User: Which surface of the target does this 63-residue minibinder cover? The target is an AraC effector-binding domain-containing protein from Bacillota.

Target sequence: MKIEEFKNVTMIYMRHVGEYGLKNKELMETFKQFLKDNHLLNDQSVILGIALDNPQITPVHQLRYDVGLIVDENENNILPSRLIADGKYVIFEVPHTAQGVQNFWIQLPKLAEDLSIDEKKPIIERYTMNKIKNHLCEFCIPVK

Starting binder: SPEKFVEKLLSEPEMREALKQLIEAGNEEKVKLYLRLWAKYAGENVSEEEIQEIYEVAKKAFQ

In silico complex, binder last:
């Protein structure tokens, strides 16, 4: 079990408000293409996907999903920036496939039994170039 | 229409504030690139003339 501490992590981002699903995928693909077209991607790039709300509780038209690129501070970027919540995160690697991602969410209740999840912070999907080359991606689970 | 595009973009408070900050920074090219990005996400094939119109509407919203 790997733990990382996030401190002063800034991302430039886009946000979708509404039903999770196809629109979240379209947001991520549009965002990644934009980064590519504007030469913002390199071997050190870290891309995030963040579901900010719980669809079991939050009305569908208020659900928020962010896609972002980690940057060094508030540079003069084309996109707006925000901070990622500081704190400790438990890192889980999964296969970078639809099934690997789905299996994470299915397993989350069992994983949570042994974790002090900080429910005030979102679970973060993290995509680094190195992990992607090895067919992996990460979930960062905020803990107390 | 340019007005409806801007209205939808401004309907979410964080997107409204982000656009405001970009406009206040004064870089027209950067604001237009942001607007093209959202148009692409919306599935709209907008011309440069249409982007100019959207830009003028967006600026007026924050004057």

Expert: It covers a patch where the target's strand from Tyr13 to Val17 meets a helix carrying Leu27, Thr30 and Phe34 and a loop carrying Ile78, Leu79 and Pro80. The binder faces it mainly with its second and third helices. All structures and outcomes here are computed predictions, with nothing measured at the bench.

User: What happens on changing the binder's leucine 37 to tryptophan and lysine 40 to glutamine?

Expert: This variant comes out far behind the start in the prediction. In the binder's third helix, Leu37 originally rests against target Met14, Phe34 and Leu79, while Lys40 grazes target Gln33 and Asp37. Afterward the binder has no reliable placement, so new contacts are unknown. Tryptophan may be too bulky, but the two effects cannot be separated.

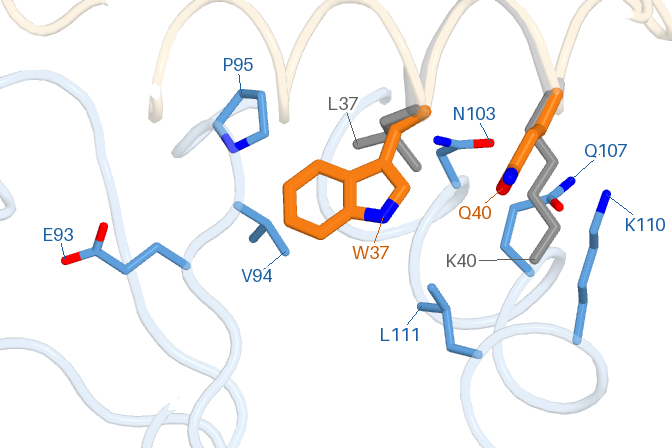
Leucine 37 to tryptophan and lysine 40 to glutamine, overlaid on the new pose near target Glu93, Val94 and Gln107, with old side chains gray, new ones orange and target residues blue. Dashes in these pictures mark polar contacts in a single prediction; the discussion ignores those that don't recur across predictions.

User: What about tyrosine 41 to leucine?

Expert: That is expected to reduce affinity sharply. Binder Tyr41, also in the third helix, hydrogen-bonds to the target's His16 and Lys23 backbone and lies against its Glu26, Leu27 and Thr30. Leucine lacks both ring and hydroxyl, which probably explains why no convincing complex emerges.

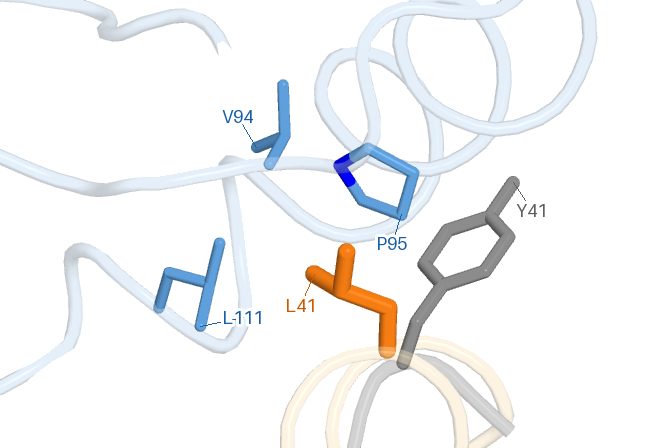
Tyrosine 41 to leucine, overlaid near target Val94, Pro95 and Leu111.

User: And lysine 30 to leucine with tyrosine 41 to arginine?

Expert: The pair underperforms badly in silico, leaving the docking uncertain. Besides the tyrosine, it removes a third-helix lysine that hydrogen-bonds to target Asn76 and touches Ile78. A leucine side chain cannot make that bond, and arginine poorly mimics an aromatic ring, so either could be responsible.

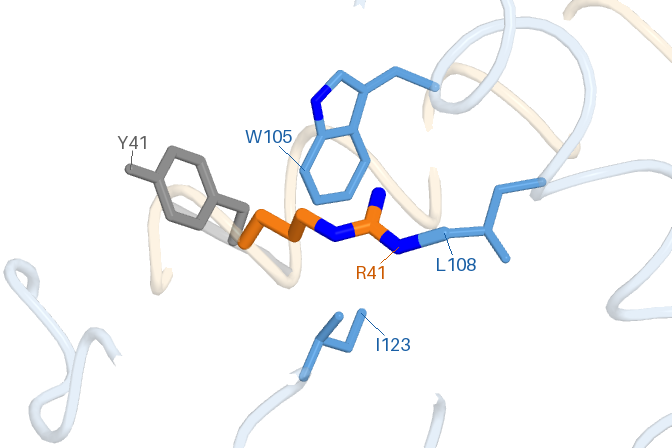
Tyrosine 41 to arginine, overlaid near target Trp105, Leu108 and Ile123.

User: How do alanine 18 to arginine and tyrosine 34 to glutamate fare?

Expert: They are predicted to destabilize the complex greatly. Binder Ala18, in the second helix, sits against target Pro80, and binder Tyr34, in the third, against target Leu79. The variant finds no dependable position, plausibly because charged groups suit this nonpolar loop poorly.

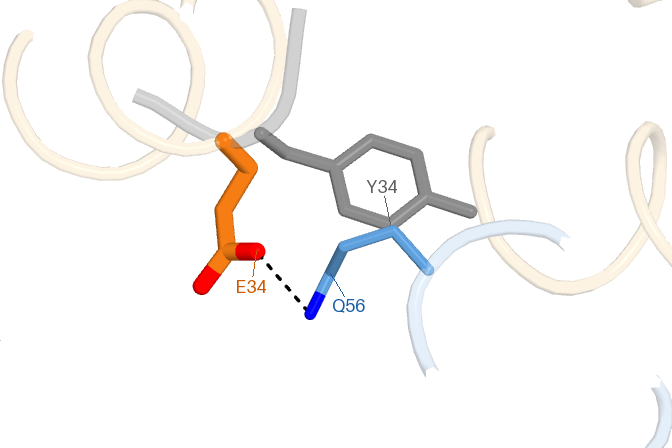
Tyrosine 34 to glutamate, overlaid near target Gln56.

User: What does leucine 37 to lysine do?

Expert: It falls far behind the start in the prediction, with no trustworthy new contacts. Putting a charge against the target's greasy Met14, Phe34 and Leu79 is likely costly.

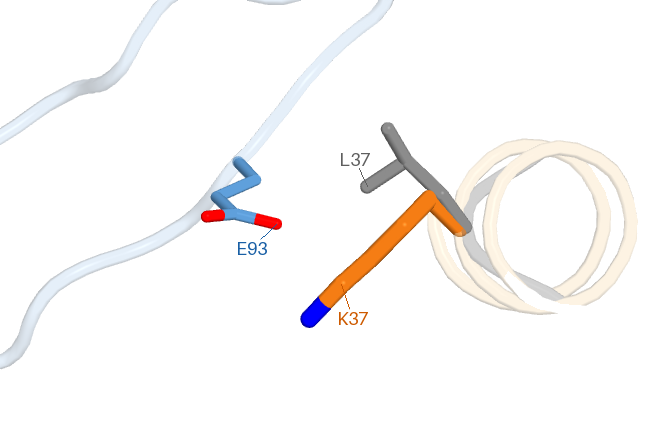
Leucine 37 to lysine, overlaid near target Glu93.

User: What about methionine 15 to phenylalanine with lysine 40 to arginine?

Expert: This variant is expected to enhance affinity greatly and becomes the best design so far. In the binder's second helix, Met15 only brushes target Arg15, whereas Phe15 lies against target Tyr13, Met14, Arg15 and Pro80. Binder Arg40 replaces lysine's glancing contacts with packing against target Thr30 and a salt bridge to target Asp37. The broad ring probably buries more surface, and arginine's guanidinium pairs well with a carboxylate. Both changes carry forward, their individual shares unknown.

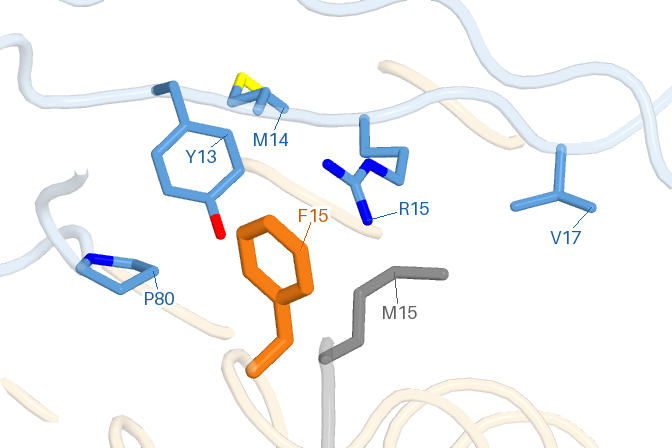
Methionine 15 to phenylalanine, with target Tyr13, Met14, Arg15, Val17 and Pro80.

User: And asparagine 27 to aspartate?

Expert: It comes out about level with the best design so far in the prediction and is not kept. Neither residue at this binder loop position has lasting contact with the target, so the added charge seems to matter little.

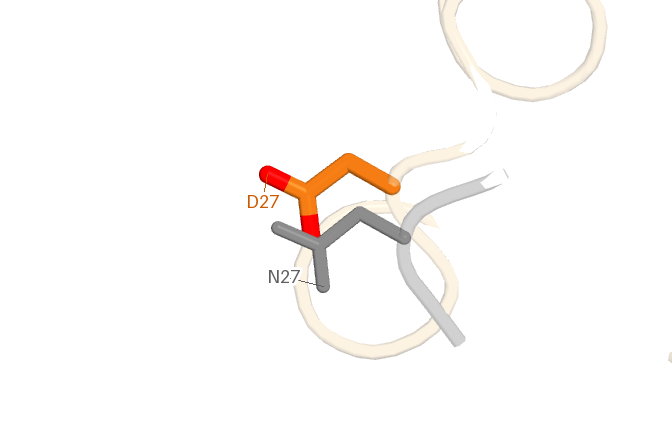
Asparagine 27 to aspartate, with no target residue close enough to draw.

User: How does tryptophan 38 to phenylalanine compare?

Expert: It underperforms heavily in silico. Binder Trp38, in the third helix, leans on target Met14; with phenylalanine, the binder's placement becomes unclear. Being aromatic is apparently insufficient, and the larger indole may be needed to fill the space.

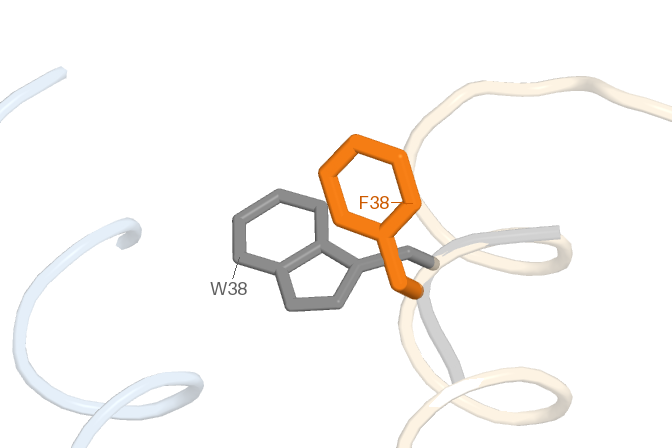
Tryptophan 38 to phenylalanine, overlaid with no target residue within drawing range.

User: What about glutamine 21 to asparagine?

Expert: This variant comes out ahead in the prediction and is now the best design so far. Neither side chain at this position in the binder's second helix steadily touches the target, so the contacts do not explain the gain.

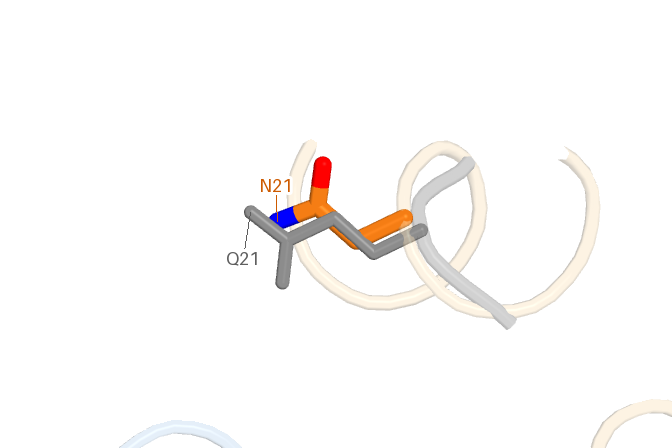
Glutamine 21 to asparagine, with no target residue near enough to show.

User: What follows from glutamate 12 to serine plus lysine 30 to leucine?

Expert: Together they are expected to reduce affinity steeply. Binder Glu12, in a loop, contacts target Val17, and binder Lys30 lies along target Ile78. No credible arrangement replaces these contacts. Serine's short reach or the lost charges could contribute, but neither change is isolated.

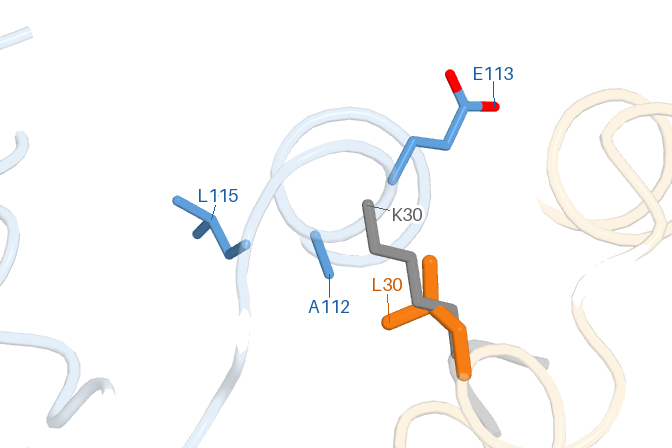
Lysine 30 to leucine, overlaid near target Ala112, Glu113 and Leu115.

User: And tryptophan 38 to isoleucine with tyrosine 41 to methionine?

Expert: The prediction puts this variant far behind, with its docking unresolved. The binder gives up the indole against target Met14 and the tyrosine that hydrogen-bonds to target His16 and covers the adjacent helix. Smaller, nonaromatic side chains presumably cannot reproduce that fit.

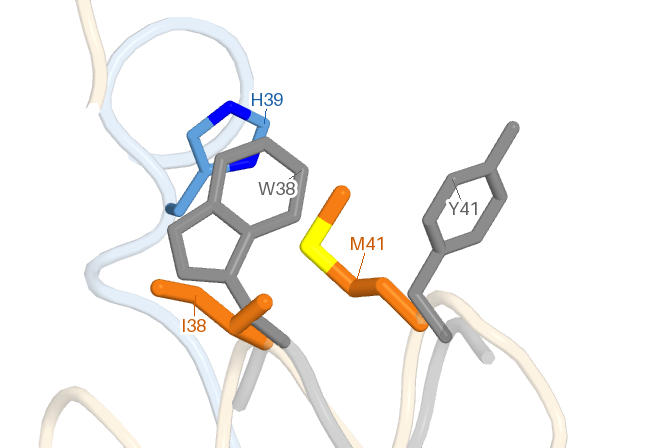
Tryptophan 38 to isoleucine and tyrosine 41 to methionine, overlaid near target His39.

User: How about alanine 18 to methionine and tryptophan 38 to methionine?

Expert: These are predicted to destabilize the complex severely. Beforehand, binder Ala18 meets target Pro80 and binder Trp38 meets target Met14; afterward, no contacts can be assigned with confidence. Crowding at the first site and a gap at the second are both possible.

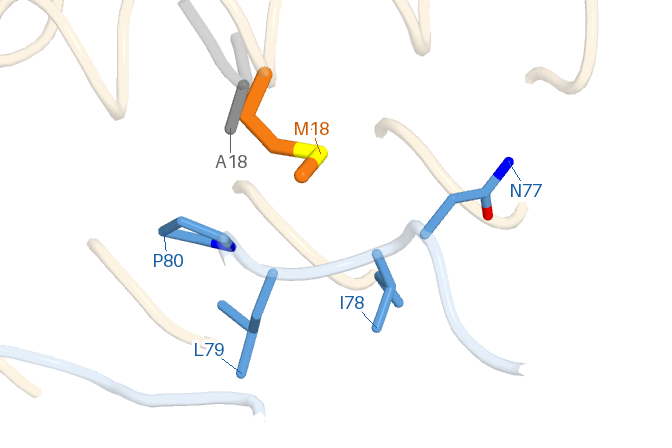
Alanine 18 to methionine, with target Asn77, Ile78, Leu79 and Pro80.

User: What does tyrosine 41 to threonine give?

Expert: It underperforms by a wide margin in silico and yields no settled complex. Threonine keeps a hydroxyl, but is probably too short to reach target His16 or cover Lys23, Glu26, Leu27 and Thr30 as tyrosine does.

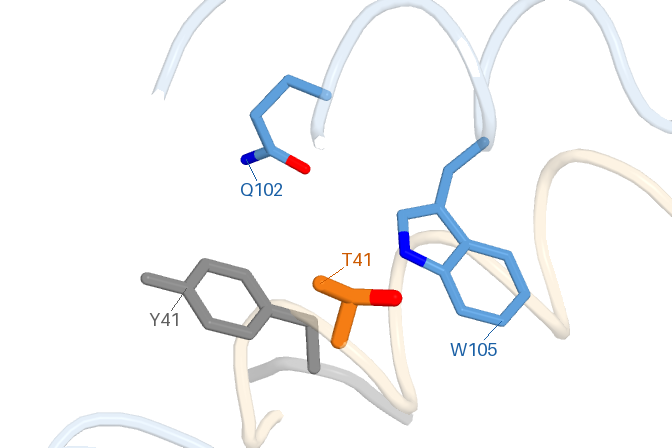
Tyrosine 41 to threonine, overlaid near target Gln102 and Trp105.

User: And leucine 37 to phenylalanine?

Expert: A large reduction in affinity is expected. Leucine's fit against target Met14, Phe34 and Leu79 gives way to an uncertain placement. Since phenylalanine is also hydrophobic, size and shape seem to matter here too.

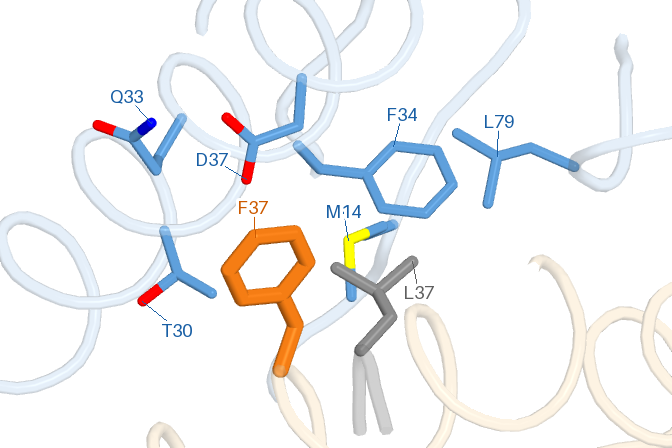
Leucine 37 to phenylalanine, with target Met14, Thr30, Phe34 and Leu79.

User: What about leucine 37 to tyrosine?

Expert: This also lands far behind in the prediction, without a reliable binding position. The nonpolar target cluster that accommodates leucine would have to accept both a larger ring and a polar hydroxyl, likely a poor match.

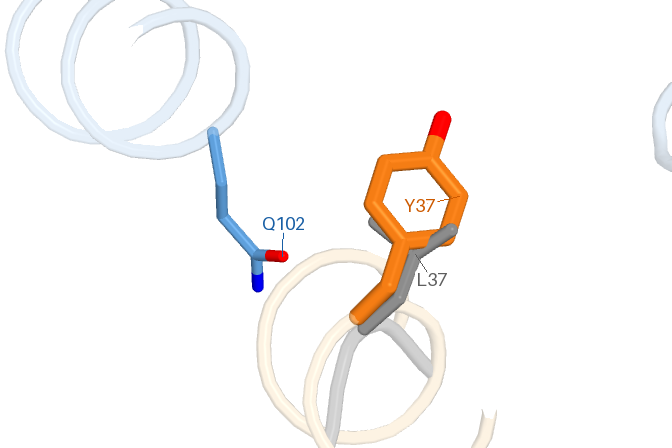
Leucine 37 to tyrosine, overlaid near target Gln102.

User: How do glutamate 14 to aspartate and leucine 33 to methionine fare?

Expert: The variant outperforms the best design so far in silico, and both changes are kept. In the binder's second helix, Glu14 only skims target Tyr13, Arg15 and Pro80, while Asp14 hydrogen-bonds to Tyr13 and nestles against it and Pro80. In the third helix, binder Met33 retains leucine's contact with target Ile78 but loses the one with Phe34. The shorter acid may position its carboxylate better, though neither change can be credited alone.

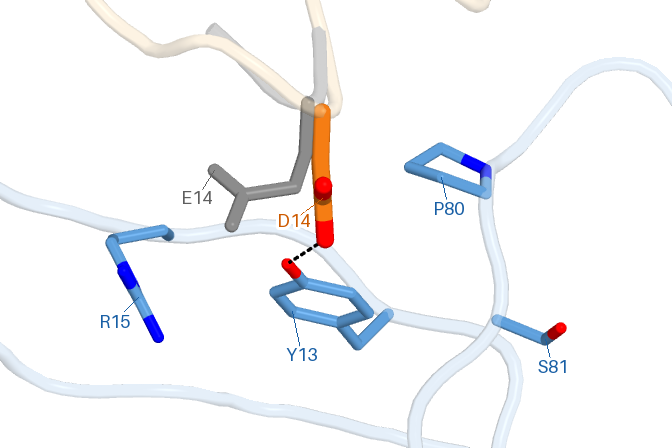
Glutamate 14 to aspartate, with target Tyr13, Arg15, Pro80 and Ser81.

User: What happens with leucine 37 to asparagine?

Expert: It is predicted to destabilize the complex strongly, and the new contacts are in doubt. Asparagine is close to leucine in size, but its amide probably finds no good substitute for water among target Met14, Phe34 and Leu79.

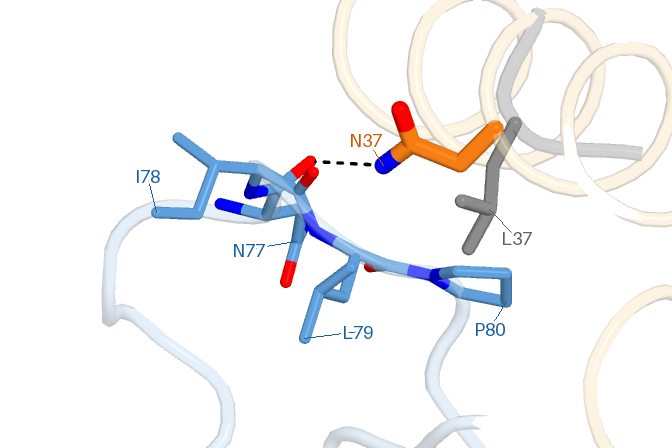
Leucine 37 to asparagine, overlaid near target Asn77, Ile78, Leu79 and Pro80.

User: And tyrosine 41 to methionine by itself?

Expert: Even with binder Trp38 intact, this is expected to reduce affinity greatly, and no clear docking results. Methionine cannot replace the tyrosine's hydrogen bond to target His16, and its flexible chain probably covers the target helix less well than a ring.

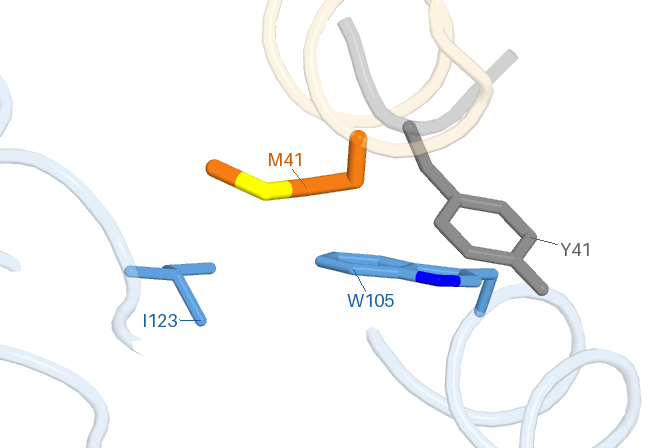
Tyrosine 41 to methionine, overlaid near target Trp105 and Ile123.

User: Which design is best overall, and what does this target want from a binder?

Expert: The best combines methionine 15 to phenylalanine, lysine 40 to arginine, glutamine 21 to asparagine, glutamate 14 to aspartate and leucine 33 to methionine. It comes out far ahead of the start in the prediction, with a confidently modelled interface.

Final binder: SPEKFVEKLLSEPDFREALKNLIEAGNEEKVKMYLRLWARYAGENVSEEEIQEIYEVAKKAFQ

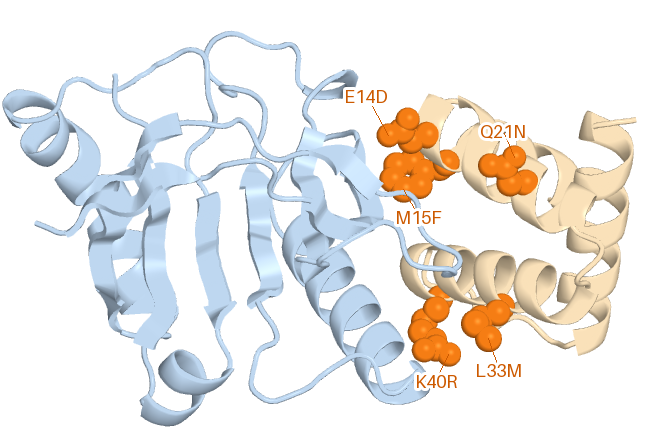
The whole final complex, with the target pale blue, the binder pale orange and side chains that differ from the start as orange spheres.

The predictions favor a closely fitted core on the binder's third helix: Leu37, nonpolar and branched, against target Met14, Phe34 and Leu79; the large indole of Trp38 against target Met14; and Tyr41, covering the target helix while hydrogen-bonding to target His16.

Around that core, they favor binder Phe15 across the target's strand and Pro80, together with binder Arg40 opposite target Asp37. They also favor binder Asp14 beside target Tyr13, together with binder Met33 against target Ile78. Each pair is supported only as a pair, and binder Asn21 is favored without an evident contact.

The clearest things to avoid, by these predictions, are aromatic, polar or charged replacements at binder position 37, a smaller ring at 38, and nonaromatic side chains at 41. Keeping binder Glu12 by target Arg15 and Val17, and binder Ala18, Lys30 and Tyr34 along the target loop, also looks prudent, though that evidence comes only from combined changes.